Fitting a helical minibinder to a VapC ribonuclease

How do you cover a protein surface that is largely nonpolar but interrupted by charged side chains? A binder has to exclude water from the greasy parts without crowding them, while leaving the charges either solvated or paired. That was the problem at this site on a VapC toxin family PIN domain ribonuclease from Candidatus Paceibacterota. Nothing was measured in a binding experiment: every structure and outcome here came from a model that predicts structures.

Target sequence: MILLDTHAVLWWTRDHSELSTKAKKIVAQEREKNELVVSSISIWEIVLLEKKKRLSFSRGVESWIERLAAMKEISIQPIDFSIARLAAALPYPYGDPADRFILATAQSLAIPLITKDKHMHTYSQVETIW

Starting design, a 77-residue minibinder: SEPYSEEELREMAEEFEEMSEFLLAEARKAMRRRARERGLELDEEVEREIERNVRRLEAIFREVFRRWMAEQRARAQ

Computed backbone of the complex, before any changes:
Amino acid sequence: MILLDTHAVLWWTRDHSELSTKAKKIVAQEREKNELVVSSISIWEIVLLEKKKRLSFSRGVESWIERLAAMKEISIQPIDFSIARLAAALPYPYGDPADRFILATAQSLAIPLITKDKHMHTYSQVETIW
Amino acid sequence: SEPYSEEELREMAEEFEEMSEFLLAEARKAMRRRARERGLELDEEVEREIERNVRRLEAIFREVFRRWMAEQRARAQ
Repeated sequence: MILLDTHAVLWWTRDHSELSTKAKKIVAQEREKNELVVSSISIWEIVLLEKKKRLSFSRGVESWIERLAAMKEISIQPIDFSIARLAAALPYPYGDPADRFILATAQSLAIPLITKDKHMHTYSQVETIW
Repeated sequence: SEPYSEEELREMAEEFEEMSEFLLAEARKAMRRRARERGLELDEEVEREIERNVRRLEAIFREVFRRWMAEQRARAQ
């Protein structure tokens, strides 16, 4: 299994050219096994970005969410107790609450994280890929 | 990175409330799904237990947000 961060899921579903060659390959491998994971916090971030007009969808963000949720290749991971507790205690001094939830998700599930974020790549408890 | 104004922090607090509601709704759905997968009927006792767990989860989300807000205010001095 592999976790896509917020930008990674956007690029994978909308514009693959922003993904690195390595990220594309690994995502394709995990997709074939139906082992892609997206956090529910990333869904919220994307809704917020559209609300703030920093992102637009030709058929609206709700249609995009419905299509994503219908894909058998993807599991949408909610923020459970293990993830929330870890996020609250995470020794990671960067980023906003969403970043903490994403890192805590990858750590709690013991899976790699697809991310371009250089600060997340410094977090030693999670394997990051770009 | 420039510190947030009090108005910006107030707006972010509203956004975090909306975020929390969304995340808790998703967690509630997942707790119900898991209960069904384990063979439990979603009777009043099971639903009450789920809601208790949702409230506990909400408290943790508020702590994460509270710490972040405190850090932002400290930077603004």

In the starting model, binder helix 1 lay across target S40, I41, W44 and L48, with binder E15 and E18 forming salt bridges to target K52 and K51. Helix 2 covered target F81, A84, A88, P97 and F101. A script chose the substitutions, making each in the best design so far, which also served as the comparison.

1. L23M. Binder L23, in helix 1, rested against target S40, I41 and I79. The methionine variant was a much poorer predicted binder. M23 kept I41 and I79 and reached target F101 but left S40, as did binder E26. Methionine is as nonpolar as leucine but longer and unbranched, so it probably filled this space less snugly.

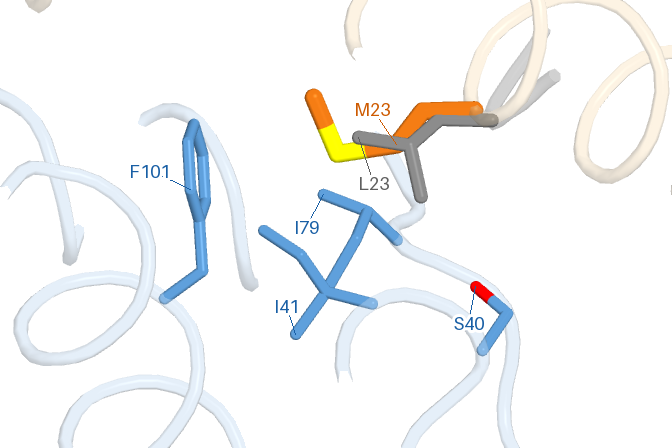
L23M beside target S40, I41, I79 and F101, with the old side chain gray, the new one orange and target residues blue. These views use one predicted model apiece and draw its polar contacts as dashes; a bond that most other predictions lack is treated as absent in the text.

2. L23Y. Tyrosine replaced the same leucine between target S40, I41 and I79. The calculation strongly disfavored it. The model could not place this variant with confidence, so no new contacts could be read from it. A rigid ring with a polar tip plausibly did not fit a space that suited leucine, and L23 stayed.

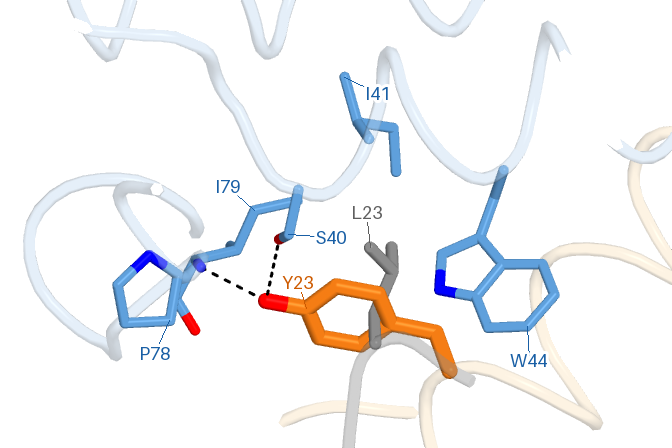
L23Y with target S40, I41, W44, P78 and I79.

3. V64I. In helix 2, binder V64 touched only target A88. Isoleucine was predicted to improve binding. I64 held A88 and extended to A87, P97 and F101, while binder L23 also met F101 and E26 lost S40. The extra carbon apparently filled a nonpolar gap while preserving valine's branching near the backbone. V64I was carried forward.

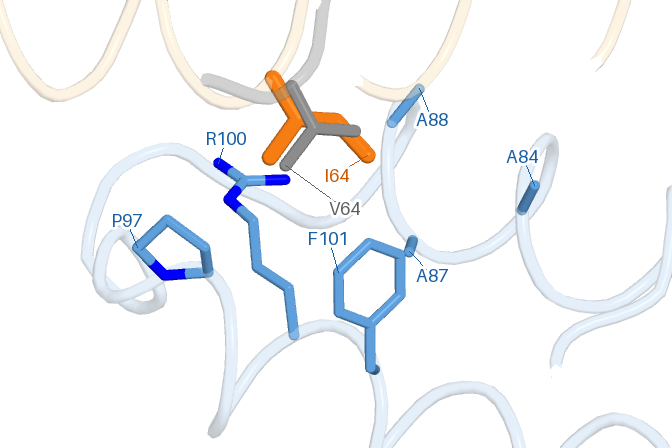
V64I with target A84, A87, A88, P97, R100 and F101.

4. M19F. Binder M19, in helix 1, lay against target I41 and W44. Phenylalanine brought a large predicted loss, and no reliable bound arrangement emerged. An aromatic ring beside a tryptophan can look attractive, but methionine can bend around its neighbors, and the wider, stiffer phenylalanine may have had no room.

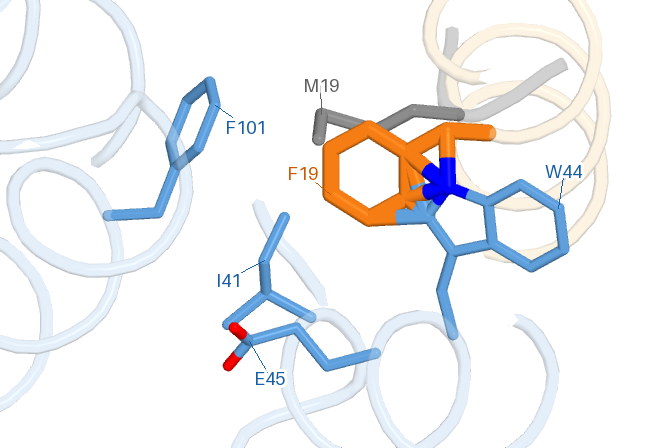
M19F with target I41, W44, E45 and F101.

5. L57F. Binder L57, in helix 2, contacted target F81. Putting phenylalanine there was predicted to impair binding severely. F57 touched target D80 as well as F81, and binder M19 reached F101. However, binder F22 lost I43, L23 lost S40 and F61 lost I79. The ring seems to have disturbed the seating of both helices.

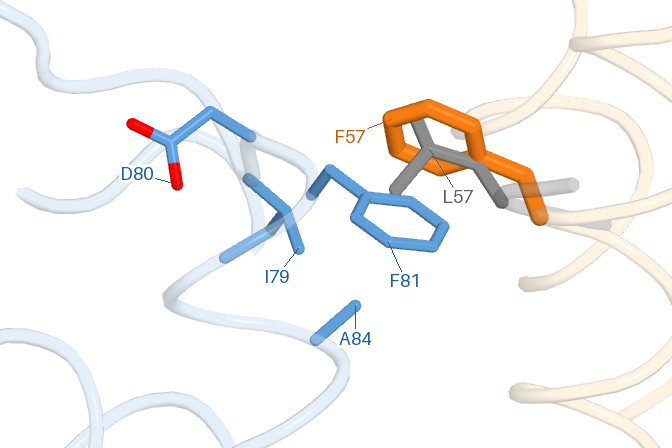
L57F with target I79, D80, F81 and A84.

6. F65M. Binder F65, in helix 2, leaned on target P97. The methionine variant was a poorer predicted binder. M65 made no consistent contact with the target, although binder E26 regained S40. The missing proline contact was an obvious suspect, but this variant alone could not establish the cause.

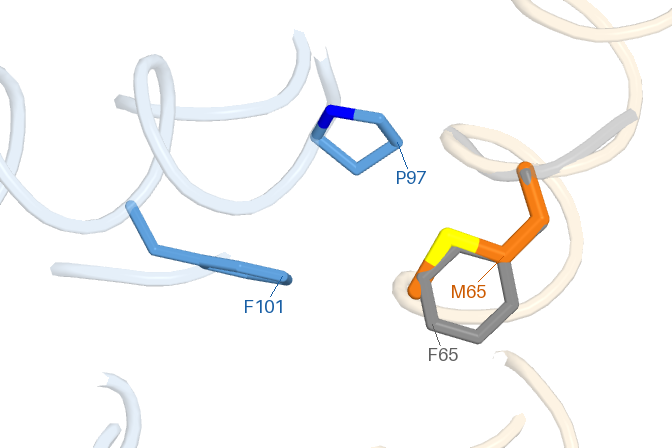
F65M with target P97 and F101.

7. I64Y. Binder I64 sat among target A87, A88, P97 and F101. Tyrosine was heavily disfavored by the calculation. Yet Y64 kept those neighbors, added R100 and hydrogen-bonded to the backbone of P97. Elsewhere, binder E71 paired with R100, M19 met F101 and I60 met R85, while F16 came off P97. The pocket probably had room for isoleucine but accepted a ring only with strain, which the added contacts did not repay.

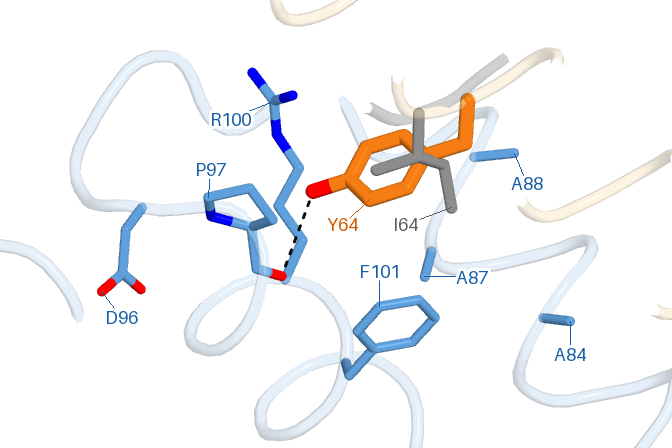
I64Y with target A84, A87, A88, D96, P97, R100 and F101.

8. E26R. Binder E26, in helix 1, only grazed target S40 and P78. Reversing its charge left predicted binding about the same. R26 was just as loosely engaged, suggesting that neither charge mattered much here. Binder F16 lost P97, F22 lost S40 and R56 came near the like-charged target R85, with no clear net effect. E26 was retained.

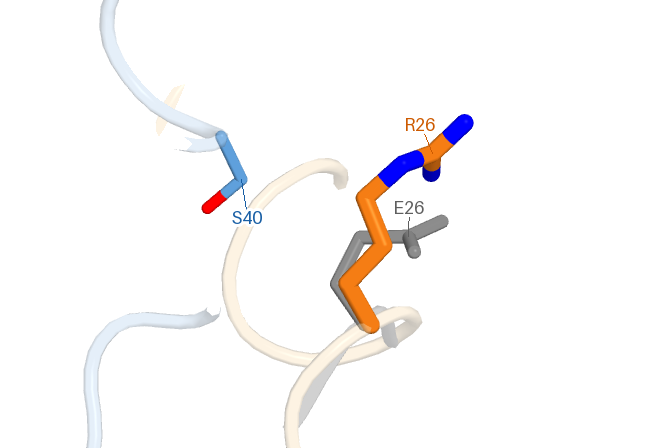
E26R with target S40.

9. A27E. Binder A27, in helix 1, made only glancing contact with target P78 and I79. With glutamate, the calculation showed no clear preference. E27 lay against P78 and D80, while binder E26 regained S40 and F16 lost P97. Bringing an acid near D80 might have been costly, but the carboxylate could presumably turn toward water. The substitution was not kept.

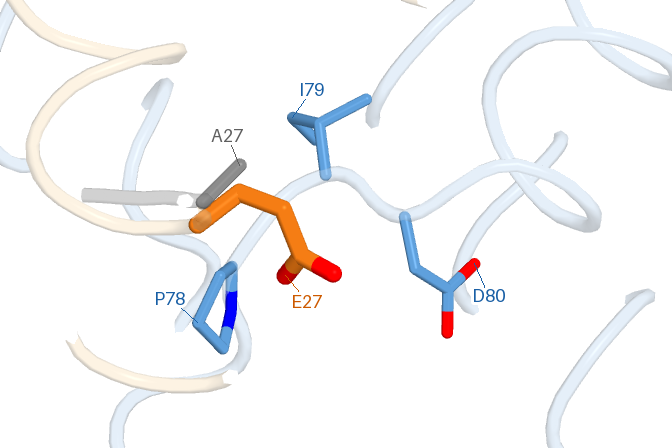
A27E with target P78, I79 and D80.

10. F65V. Valine replaced the binder phenylalanine that rested on target P97. This gave a predicted gain. V65 merely brushed P97, but binder M19 now reached F101 and E26 returned to S40. Since methionine and valine both largely gave up the proline, that contact cannot explain their opposite outcomes. A compact side chain may have let the helices settle more closely. The design with V64I and F65V became the best design so far.

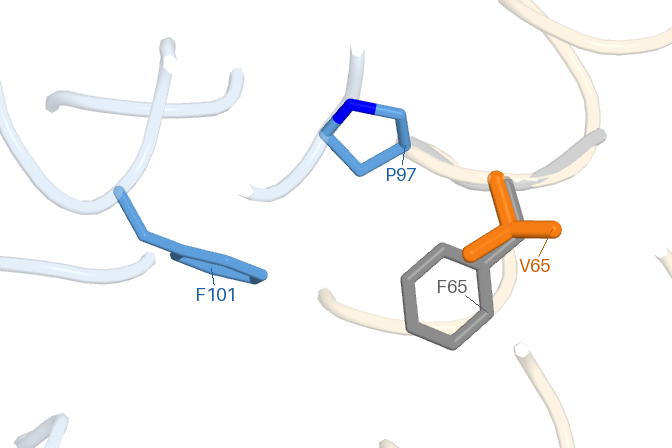
F65V with target P97 and F101.

11. A30S. Binder A30, in helix 1, touched target P78. Serine was essentially neutral in the calculation. S30 kept the proline contact, although binder E15 lost W44 and E26 lost S40. This spot was probably exposed enough to accommodate a small hydroxyl without rewarding it, and alanine remained.

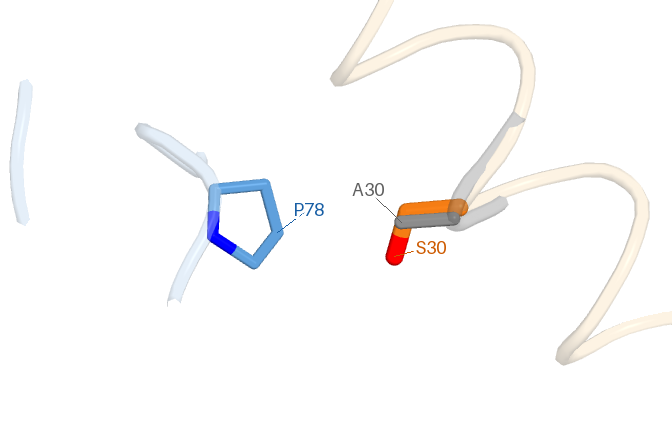
A30S with target P78.

12. E18K. Binder E18, in helix 1, formed a salt bridge with target K51. Lysine was predicted to impair binding. K18 lay along W44 but put its positive charge near K51, and binder E15 and M19 lost W44 and F101, respectively. Trading attraction for repulsion was the likely cost.

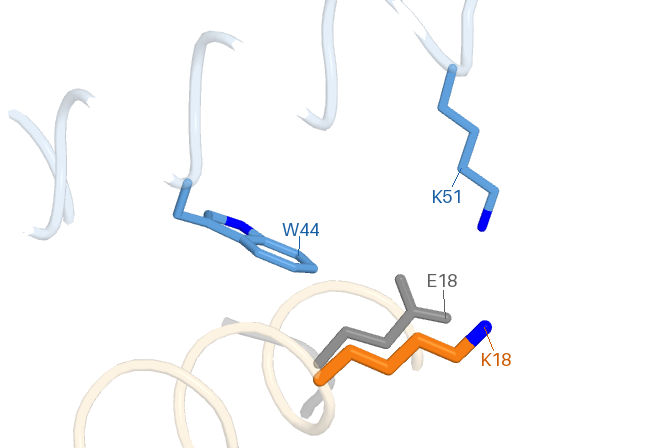
E18K with target W44 and K51.

13. E71A. Binder E71, in helix 2, had no lasting contact with the target. Trimming it to alanine made no appreciable difference to predicted binding. A71 did not engage the target either, as would be expected for a position outside the interface. The glutamate stayed.

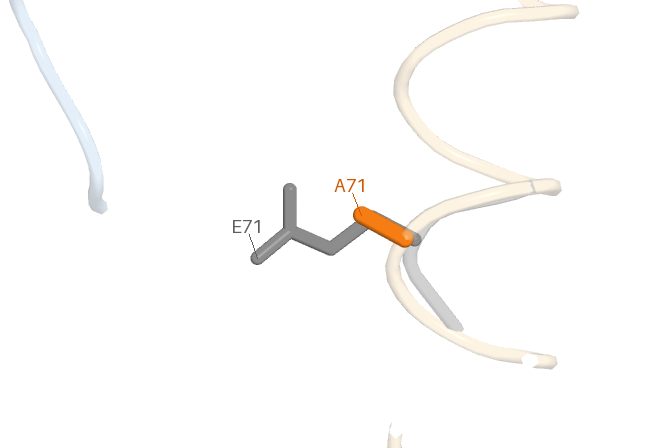
E71A, with no target residue close enough to be drawn.

14. L57I. The binder leucine next to target F81 was exchanged for its isomer. The result was a large predicted loss. I57 touched D80, F81 and A84, but binder M19 lost I41 and F101, and L23 also lost F101. With the volume unchanged, shape was the likely problem: branching next to the backbone may have shifted the helices and loosened their hold elsewhere.

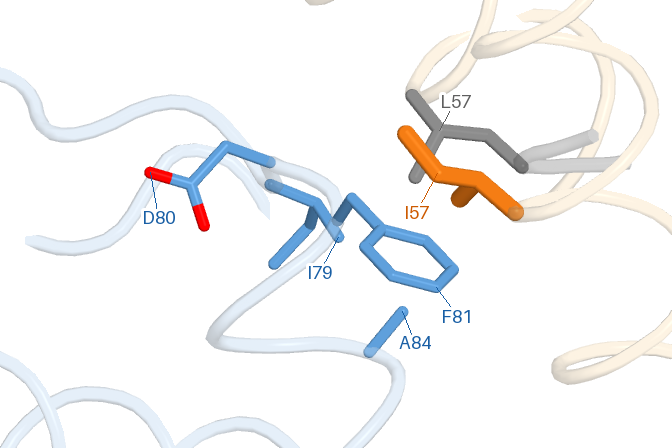
L57I with target I79, D80, F81 and A84.

15. L57M. Methionine took the place of binder L57 against target F81. Predicted binding was roughly unchanged. M57 spread across I79, D80 and F81, while binder I60 gained R85 and E26 lost S40. A flexible nonpolar chain could apparently adapt where phenylalanine and isoleucine could not. It offered no clear advantage, so leucine was kept.

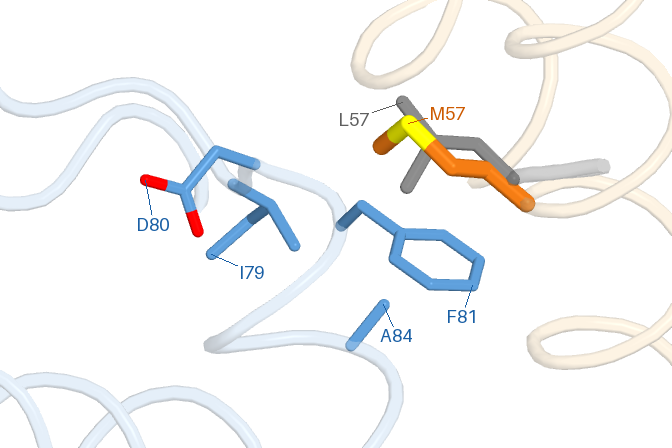
L57M with target I79, D80, F81 and A84.

16. L57R. Arginine was substituted for the same leucine beside target F81. This variant was disfavored by the calculation, though less than L57F or L57I. R57 contacted D80 and F81 and hydrogen-bonded to the backbone of I79. Binder E26 gained P78 and a hydrogen bond to S40, and M19 reached P97, but E15 lost W44, F22 lost I43 and L23 lost S40. Flexibility may have softened the penalty for fitting a long, charged group into a mostly nonpolar spot.

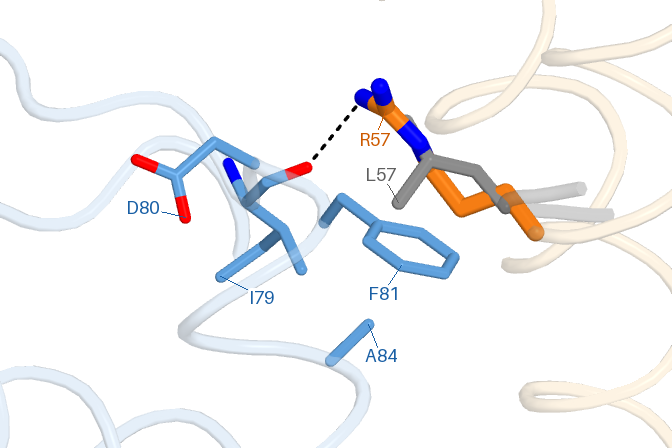
L57R with target I79, D80, F81 and A84.

The best design overall carried V64I and F65V. It was a far better predicted binder than the starting design, and its interface was modelled with confidence.

Final design: SEPYSEEELREMAEEFEEMSEFLLAEARKAMRRRARERGLELDEEVEREIERNVRRLEAIFREIVRRWMAEQRARAQ

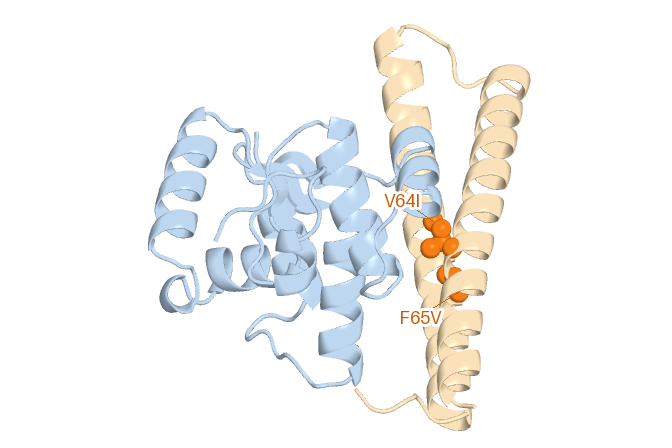
The final complex, with the target pale blue, the binder pale orange and the side chains that differ from the start as orange spheres.

For this target, the predictions favor a closely fitted nonpolar core. On binder helix 1, that means flexible M19 against target I41, W44 and F101, and L23 against S40, I41, I79 and F101. On helix 2, they favor isoleucine at 64 to fill the space among target A87, A88, P97 and F101, compact valine at 65, and leucine or methionine at 57 beside F81. Binder F16, F22, I60, F61 and W68 completed the modelled core, and R67 and W68 hydrogen-bonded to the target backbone at A88 and G95, but none of these was varied.

At the rim, the predictions favor glutamate at binder 18 opposite target K51. Binder E15 paired similarly with K52, though it went untested. Positions 26, 27, 30 and 71 tolerated the substitutions tried. The calculations argue against aromatic rings at 19, 23, 57 and 64, methionine at 23 or 65, isoleucine or arginine at 57, and a positive charge facing K51. Above all, they favor side chains shaped to the available space, since several variants gained local contacts and were still poorer predicted binders.